# A minibinder at the S40–F53 surface of PilT

The target is the twitching motility protein PilT from Eubacteriales: MLMIKVVCGKKGSGKTRALVDSANSFVSTALGDAVFIDGSSQLMCDLHHKVRFINVSEFPIDISSSCTFLGFLCGIISSNFDVKWVYMDDLIRIVRKPPHEMKELFDGFNELSEKFNVDFYVSIEGDPDSMPDFIKVCY

The starting design is a 91-residue minibinder: GYKLSFVPSKKRSEKEKEILLDVKEKLEENFELIETLEEAEKFMKRAAKYNKFLKKKKGISLKNKKLNENFEKVMKEFYENVKERLEREGN

Predicted starting complex, target first:
């Protein structure tokens, strides 16, 4: 079973479409809830109305550090045990870190996934072959 | 698929028409997916936030009275049509 799924590619490679299609398909099954996290509101009406959409750019507090972002995710997930998928569109822009600095984040994602039985689907802009191994194992 | 009858007022600028038609399309795409009036109201709030996002993106005032009237017309039509559909289905 996947705990973290990553789609990696250059701008225009279809990463966002993959996440949107997955979220919409999942909520159509009625097997659980999905949360979709993004840095803009552009996609909020492309998602099925049952998908909970969150635009982090509207937050009055900076949550881009590993600790604050993982705390935010923990709050979302622990408040609703029916959440089965969390989608994060363009992770570099959400957390404002390069991929090689994301080890702590991915460790936290794995811990949240195991504790709460939640899967993550994350898009990362860049060359898939240049990513760190802890990201490549999530392809 | 499902279509709303709403058409933007003839005097709307091209940017204003684009916003209204974008929102209209999102409402049309979601029409058959809505199962309760509570879901309709929730989606309409999302559509209203999206409308504000589009206005900001295109540099259009949130206080544009005529554009706001057009937006309320398309939302009213959507709500009435969902309500009618749900009443036929016994919800």

The site runs from the target's loop residues S40–Q42, through helical M44–D46 and the loop L47–V51, to F53 on a strand. The binder faces it with its first two helices and their connecting loop. All structures here are computed, and computation, not measurement, also decides whether an edit strengthens, weakens or preserves binding. Each variant is built on the best design so far, called the reference, and compared with it.

## Along the target's M44–H49 stretch

The L33Q, R46N, F53Y variant is set against the reference, and its predicted binding is far inferior. In the reference, binder R46 hydrogen-bonds to the target backbone at M44, L47, H48 and V51, while binder L33 lies against target H48 and binder F53 against target S41 and Q42. The variant has no reliable pose. Asparagine is probably too short to replace arginine, though the other edits may contribute.

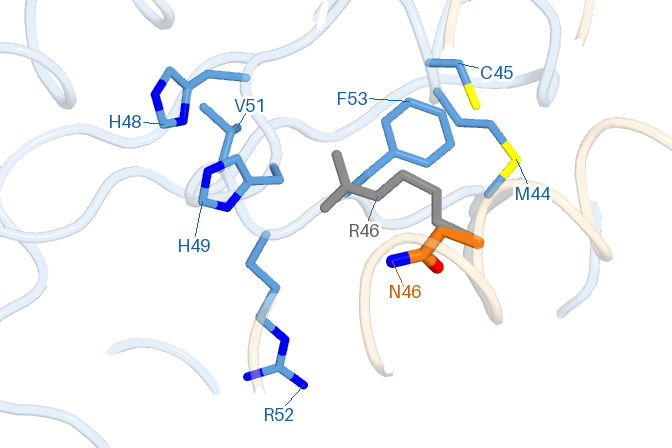
R46N on the reference pose near target M44, C45, H48, H49 and V51, with the old side chain gray, the new one orange and target residues blue. The close-ups each come from a single predicted structure, whose polar contacts are dashed; the discussion ignores those that don't recur across predictions.

If L33F, K49H and F53L are tested together, the variant should come out far behind the reference. Binder L33 originally touches target H48, and binder K49 rests on target M44. Rings at these positions might fit poorly, and leucine offers target S41 and Q42 less surface than phenylalanine, but the model settles on no arrangement that could confirm this.

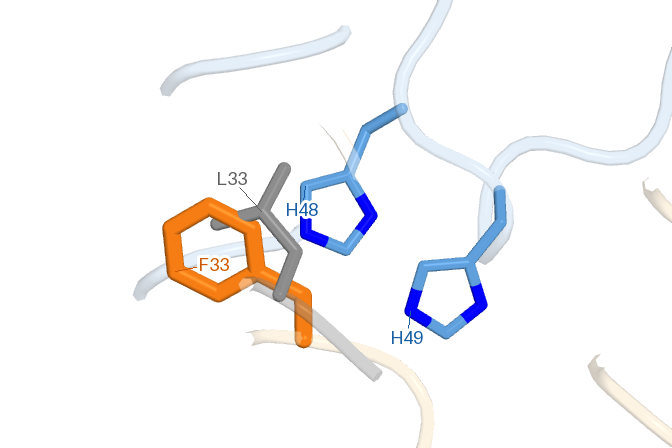
L33F beside target H48 and H49.

Following N30V, E39Q and K49A, the binder is expected to hold the target far less tightly. Binder N30 only grazes target C45 and L47–H49, while binder E39 leans on target H49. The edits remove a polar group, a charge and most of the side chain that meets target M44. The new contacts are uncertain.

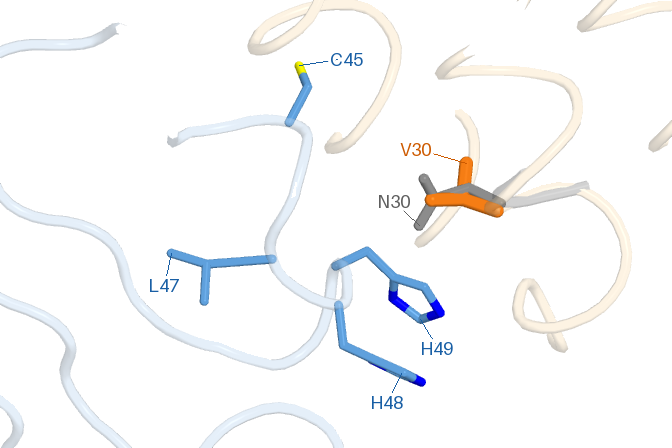
N30V on the reference pose, with target C45 and L47–H49.

Predicted affinity after K26F, I34V and K49F stands far below that of the reference. Binder K26 lies against target C45 and forms a salt bridge with target D46, which phenylalanine cannot do. Valine also shortens binder I34, a neighbor of target H49. Either loss could matter, as could the ring at binder position 49, but no dependable pose emerges.

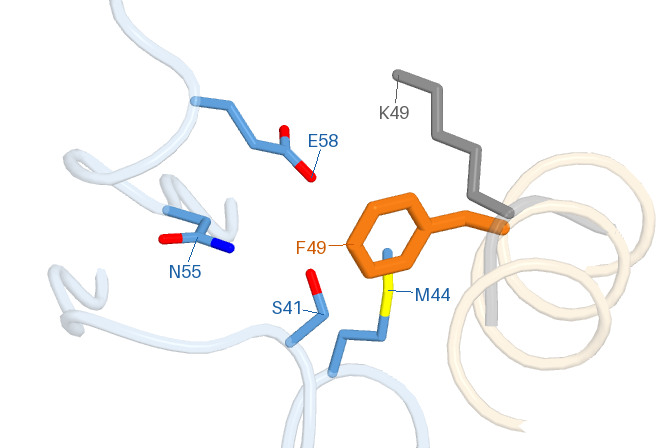
K49F on the reference pose, with target S41, M44, N55 and E58.

Set against the reference, the K26F, R46Y, K49L variant is computed to bind far more weakly. It cannot be placed with confidence. Beyond giving up the salt bridge to target D46, it trades binder R46's several hydrogen-bond donors for a single hydroxyl, which seems a poor match for a run of target backbone carbonyls.

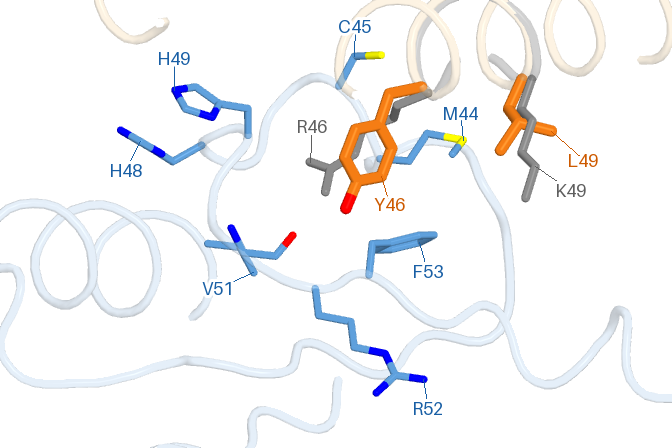
R46Y and K49L on the reference pose, with target M44, C45, H48, H49 and V51.

## The flanks at target H49, M44 and D46

If N30Q and E39Q are tested, the pair should land far behind the reference. The first lengthens a binder side chain that hardly reaches the target, and the second neutralizes one lying against target H49. With the binding mode unresolved, their effects cannot be separated.

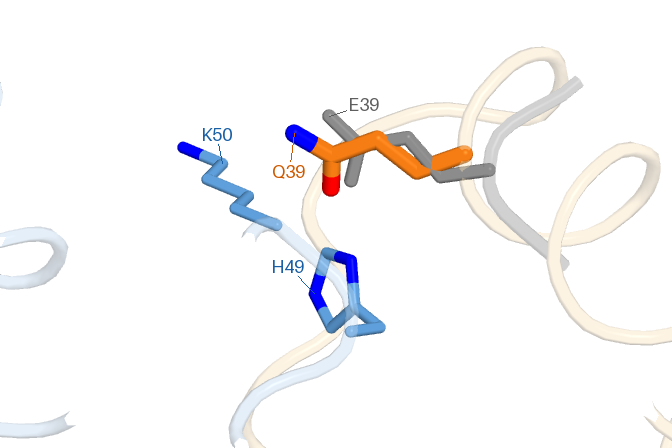
E39Q on the reference pose, with target H49 and K50.

Following I34V, E35K and K49N, the binder is predicted to bind less tightly. The edits shorten the side chains touching target H49 and M44, and put a positive charge where binder E35 brushes target K50. Looser packing and repulsion are both plausible, although the variant's placement is uncertain.

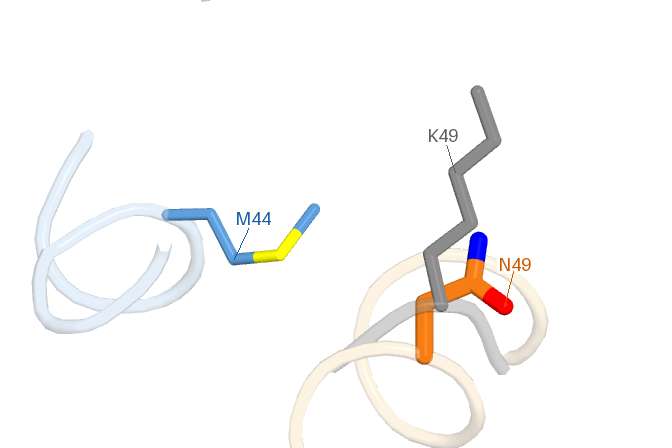
K49N beside target M44.

Computed affinity after R46I and Y50K falls far below that of the reference. Binder R46 and Y50 both cover target M44 and C45. Isoleucine cannot make arginine's side-chain hydrogen bonds, and lysine replaces a broad ring with a flexible, charged chain. These losses may explain why no convincing complex appears.

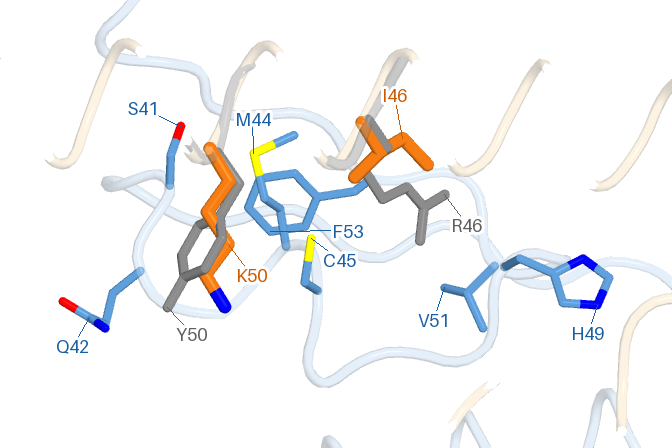
R46I and Y50K on the reference pose, with target Q42, M44, C45, H49 and V51.

The K26R, Y50F, F53Y variant is compared with the reference, and its modelled binding is far poorer. The edits look conservative: the charge facing target D46 remains, as do the rings against target M44, C45, S41 and Q42. Yet no trustworthy pose results, and the original contacts do not explain why.

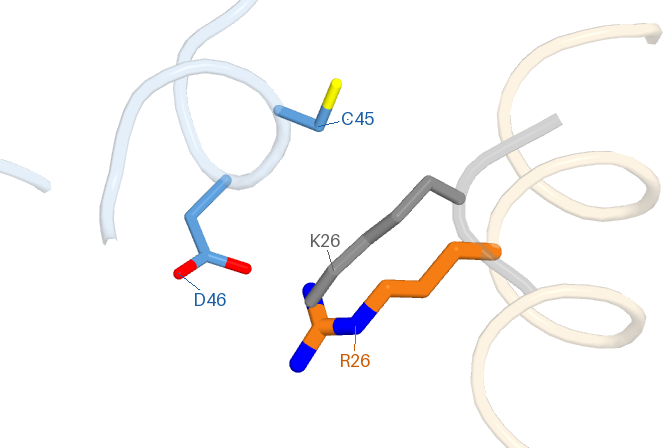
K26R on the reference pose, with target C45 and D46.

If K26N, N30T and E39S are tested, the variant should trail the reference by a wide margin. Small neutral side chains replace the binder's salt-bridging lysine at target D46 and its glutamate at target H49, while position 30 stays short. Lost reach and charge are likely factors, though the model gives no firm position for the binder.

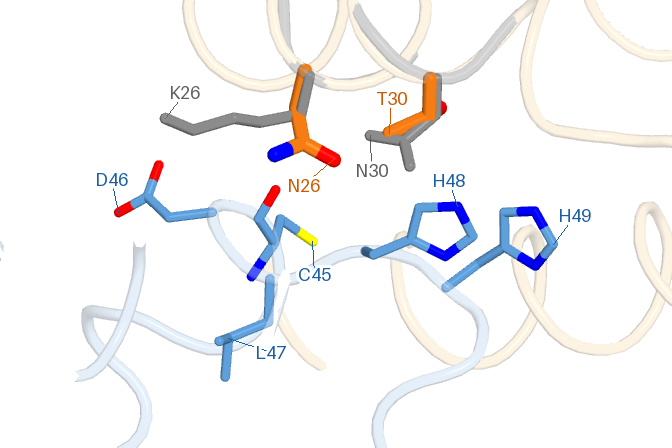
K26N and N30T on the reference pose, with target C45–H49.

## The binder's outer positions and the target's L47–H49 loop

Following S5N and K10D, the binder is expected to bind far less tightly. Both positions lie in the binder's N-terminal loop and make no lasting contact with the target. The variant lacks a credible pose, for reasons the contacts do not reveal.

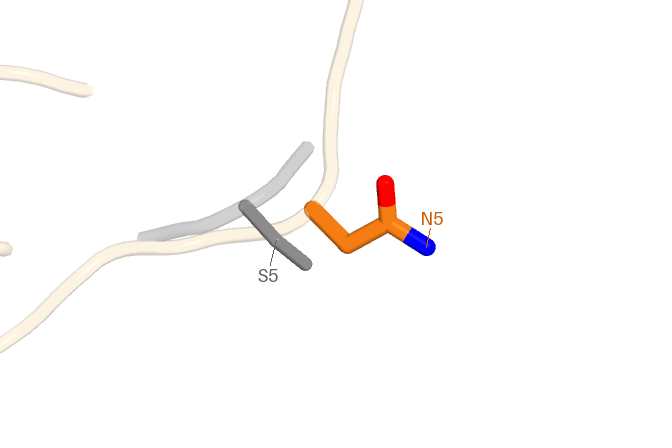
S5N, with no target residue close enough to draw.

Predicted affinity after N30Q, N70E and R85K stands far above that of the reference. Where binder N30 merely grazed the target, Q30 hydrogen-bonds to the backbone of target L47 and H49 and rests against target H48. Glutamine's extra methylene apparently brings the amide within reach. Positions 70 and 85, on the binder's third helix, have no steady target contact before or after. N30Q is therefore the likeliest contributor, but it is never tested alone, and it fared badly alongside E39Q. All three edits are carried into the new reference.

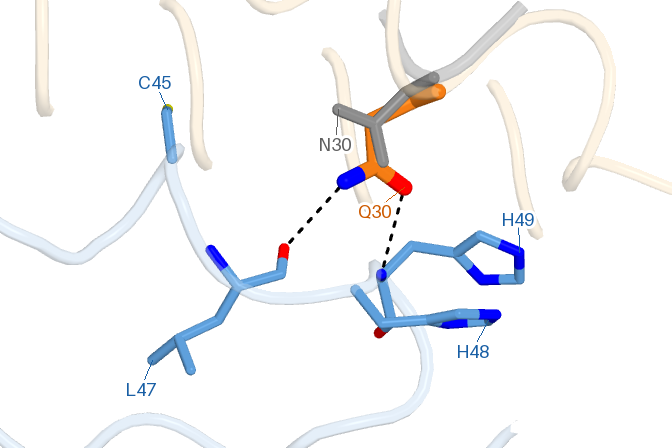
N30Q beside target C45 and L47–H49.

The E32D, K55M variant is set against this reference, and its predicted binding is superior. Binder positions 32 and 55, on the first and second helices, hold no steady contact with the target in either design, so contacts do not account for the gain. Both edits are kept, and this variant becomes the reference.

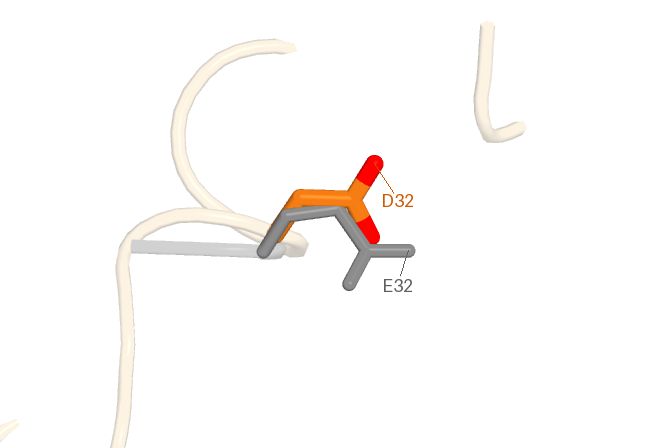
E32D, with no target residue close enough to draw.

## Around target C45 and D46

If E29R and E39Q are tested, the variant should come out behind the reference. Binder E29 sits near the like-charged target D46, and R29 turns that encounter into a salt bridge. Binder Q39 still touches target H49, and binder Y50 gains contact with target Q42. The contacts thus look favorable and leave the decline unexplained. Losing the charge at binder position 39 is one suspect, since every variant that removes it fares worse, though always with other edits.

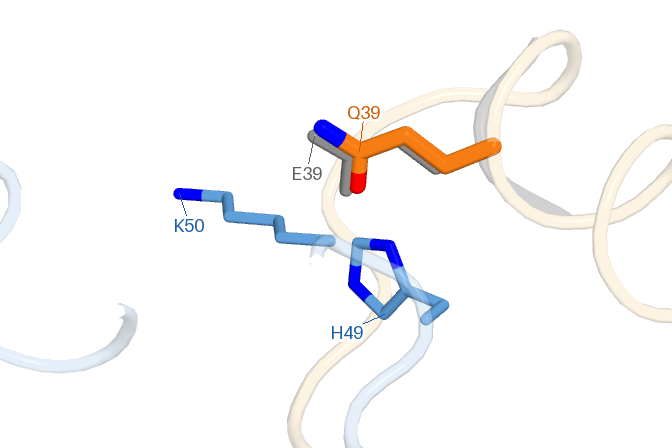
E39Q beside target H49 and K50.

Following S5P, R12L and E29R, the binder is predicted to bind far less tightly. The first two edits alter binder loop residues with no persistent target contact. Arginine again replaces the acid near target D46, but here the pose is too doubtful to establish a salt bridge or locate the cause.

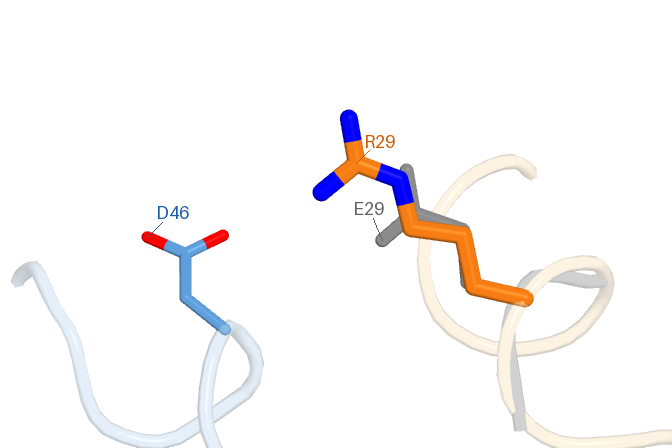
E29R on the reference pose, with target D46.

Modelled affinity after A47M and V82Q lies far below that of the reference. Binder A47 scarcely meets target C45, whereas M47 presses against it, and binder E35 gains a salt bridge to target K50. Binder position 82 remains out of steady contact. The added contacts do not explain the drop; methionine may crowd the interface, or glutamine may unsettle the binder's third helix.

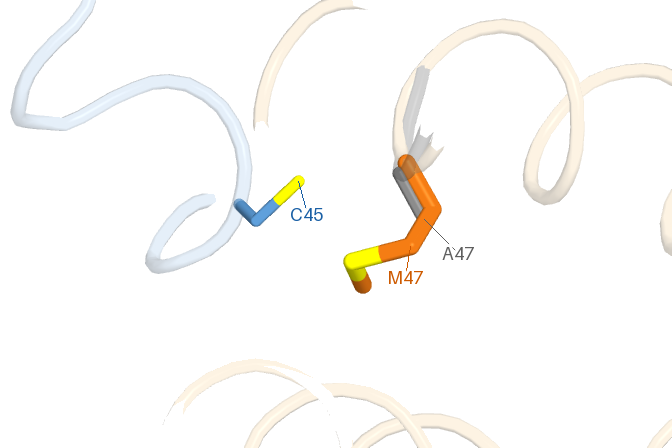
A47M beside target C45.

## The assembled interface

The best design carries N30Q, E32D, K55M, N70E and R85K. It has a confidently modelled interface and is predicted to bind far better than the start: GYKLSFVPSKKRSEKEKEILLDVKEKLEEQFDLIETLEEAEKFMKRAAKYNKFLMKKKGISLKNKKLNEEFEKVMKEFYENVKEKLEREGN

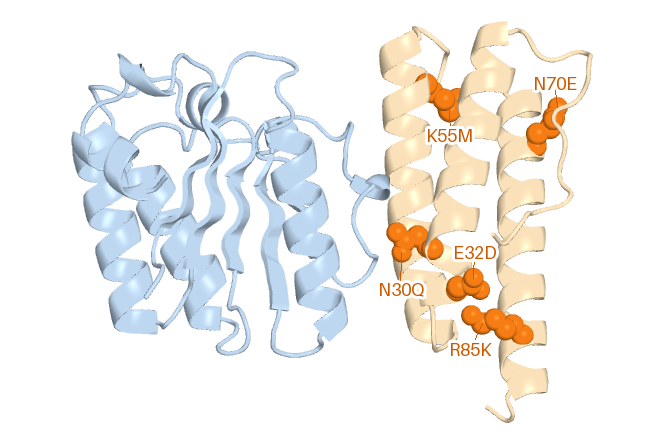
The final complex, with the target pale blue, the binder pale orange and side chains that differ from the start as orange spheres.

The predictions favor long polar side chains that reach the target's backbone. Binder R46 bonds to it at M44, L47, H48, H49 and V51, and binder Q30 at L47 and H49. Around them, the favored design covers target M44 and C45 with the binder's aromatic F43 and Y50 and the long chain of K49. Binder L33 and I34 provide aliphatic packing against the target's histidines, with acidic E39 beside target H49. At the edges, binder K26 supplies a positive charge for target D46, binder F53 a ring for target S41 and Q42, and binder K57 a hydrogen-bond donor for target Q42.

The predictions disfavor combinations that replace binder R46 or K49, remove the charge of K26 or E39, or add bulk at A47. Because edits always come in groups, these cautions do not establish individual effects. Even an added salt bridge or a closer contact can accompany weaker predicted binding to this target.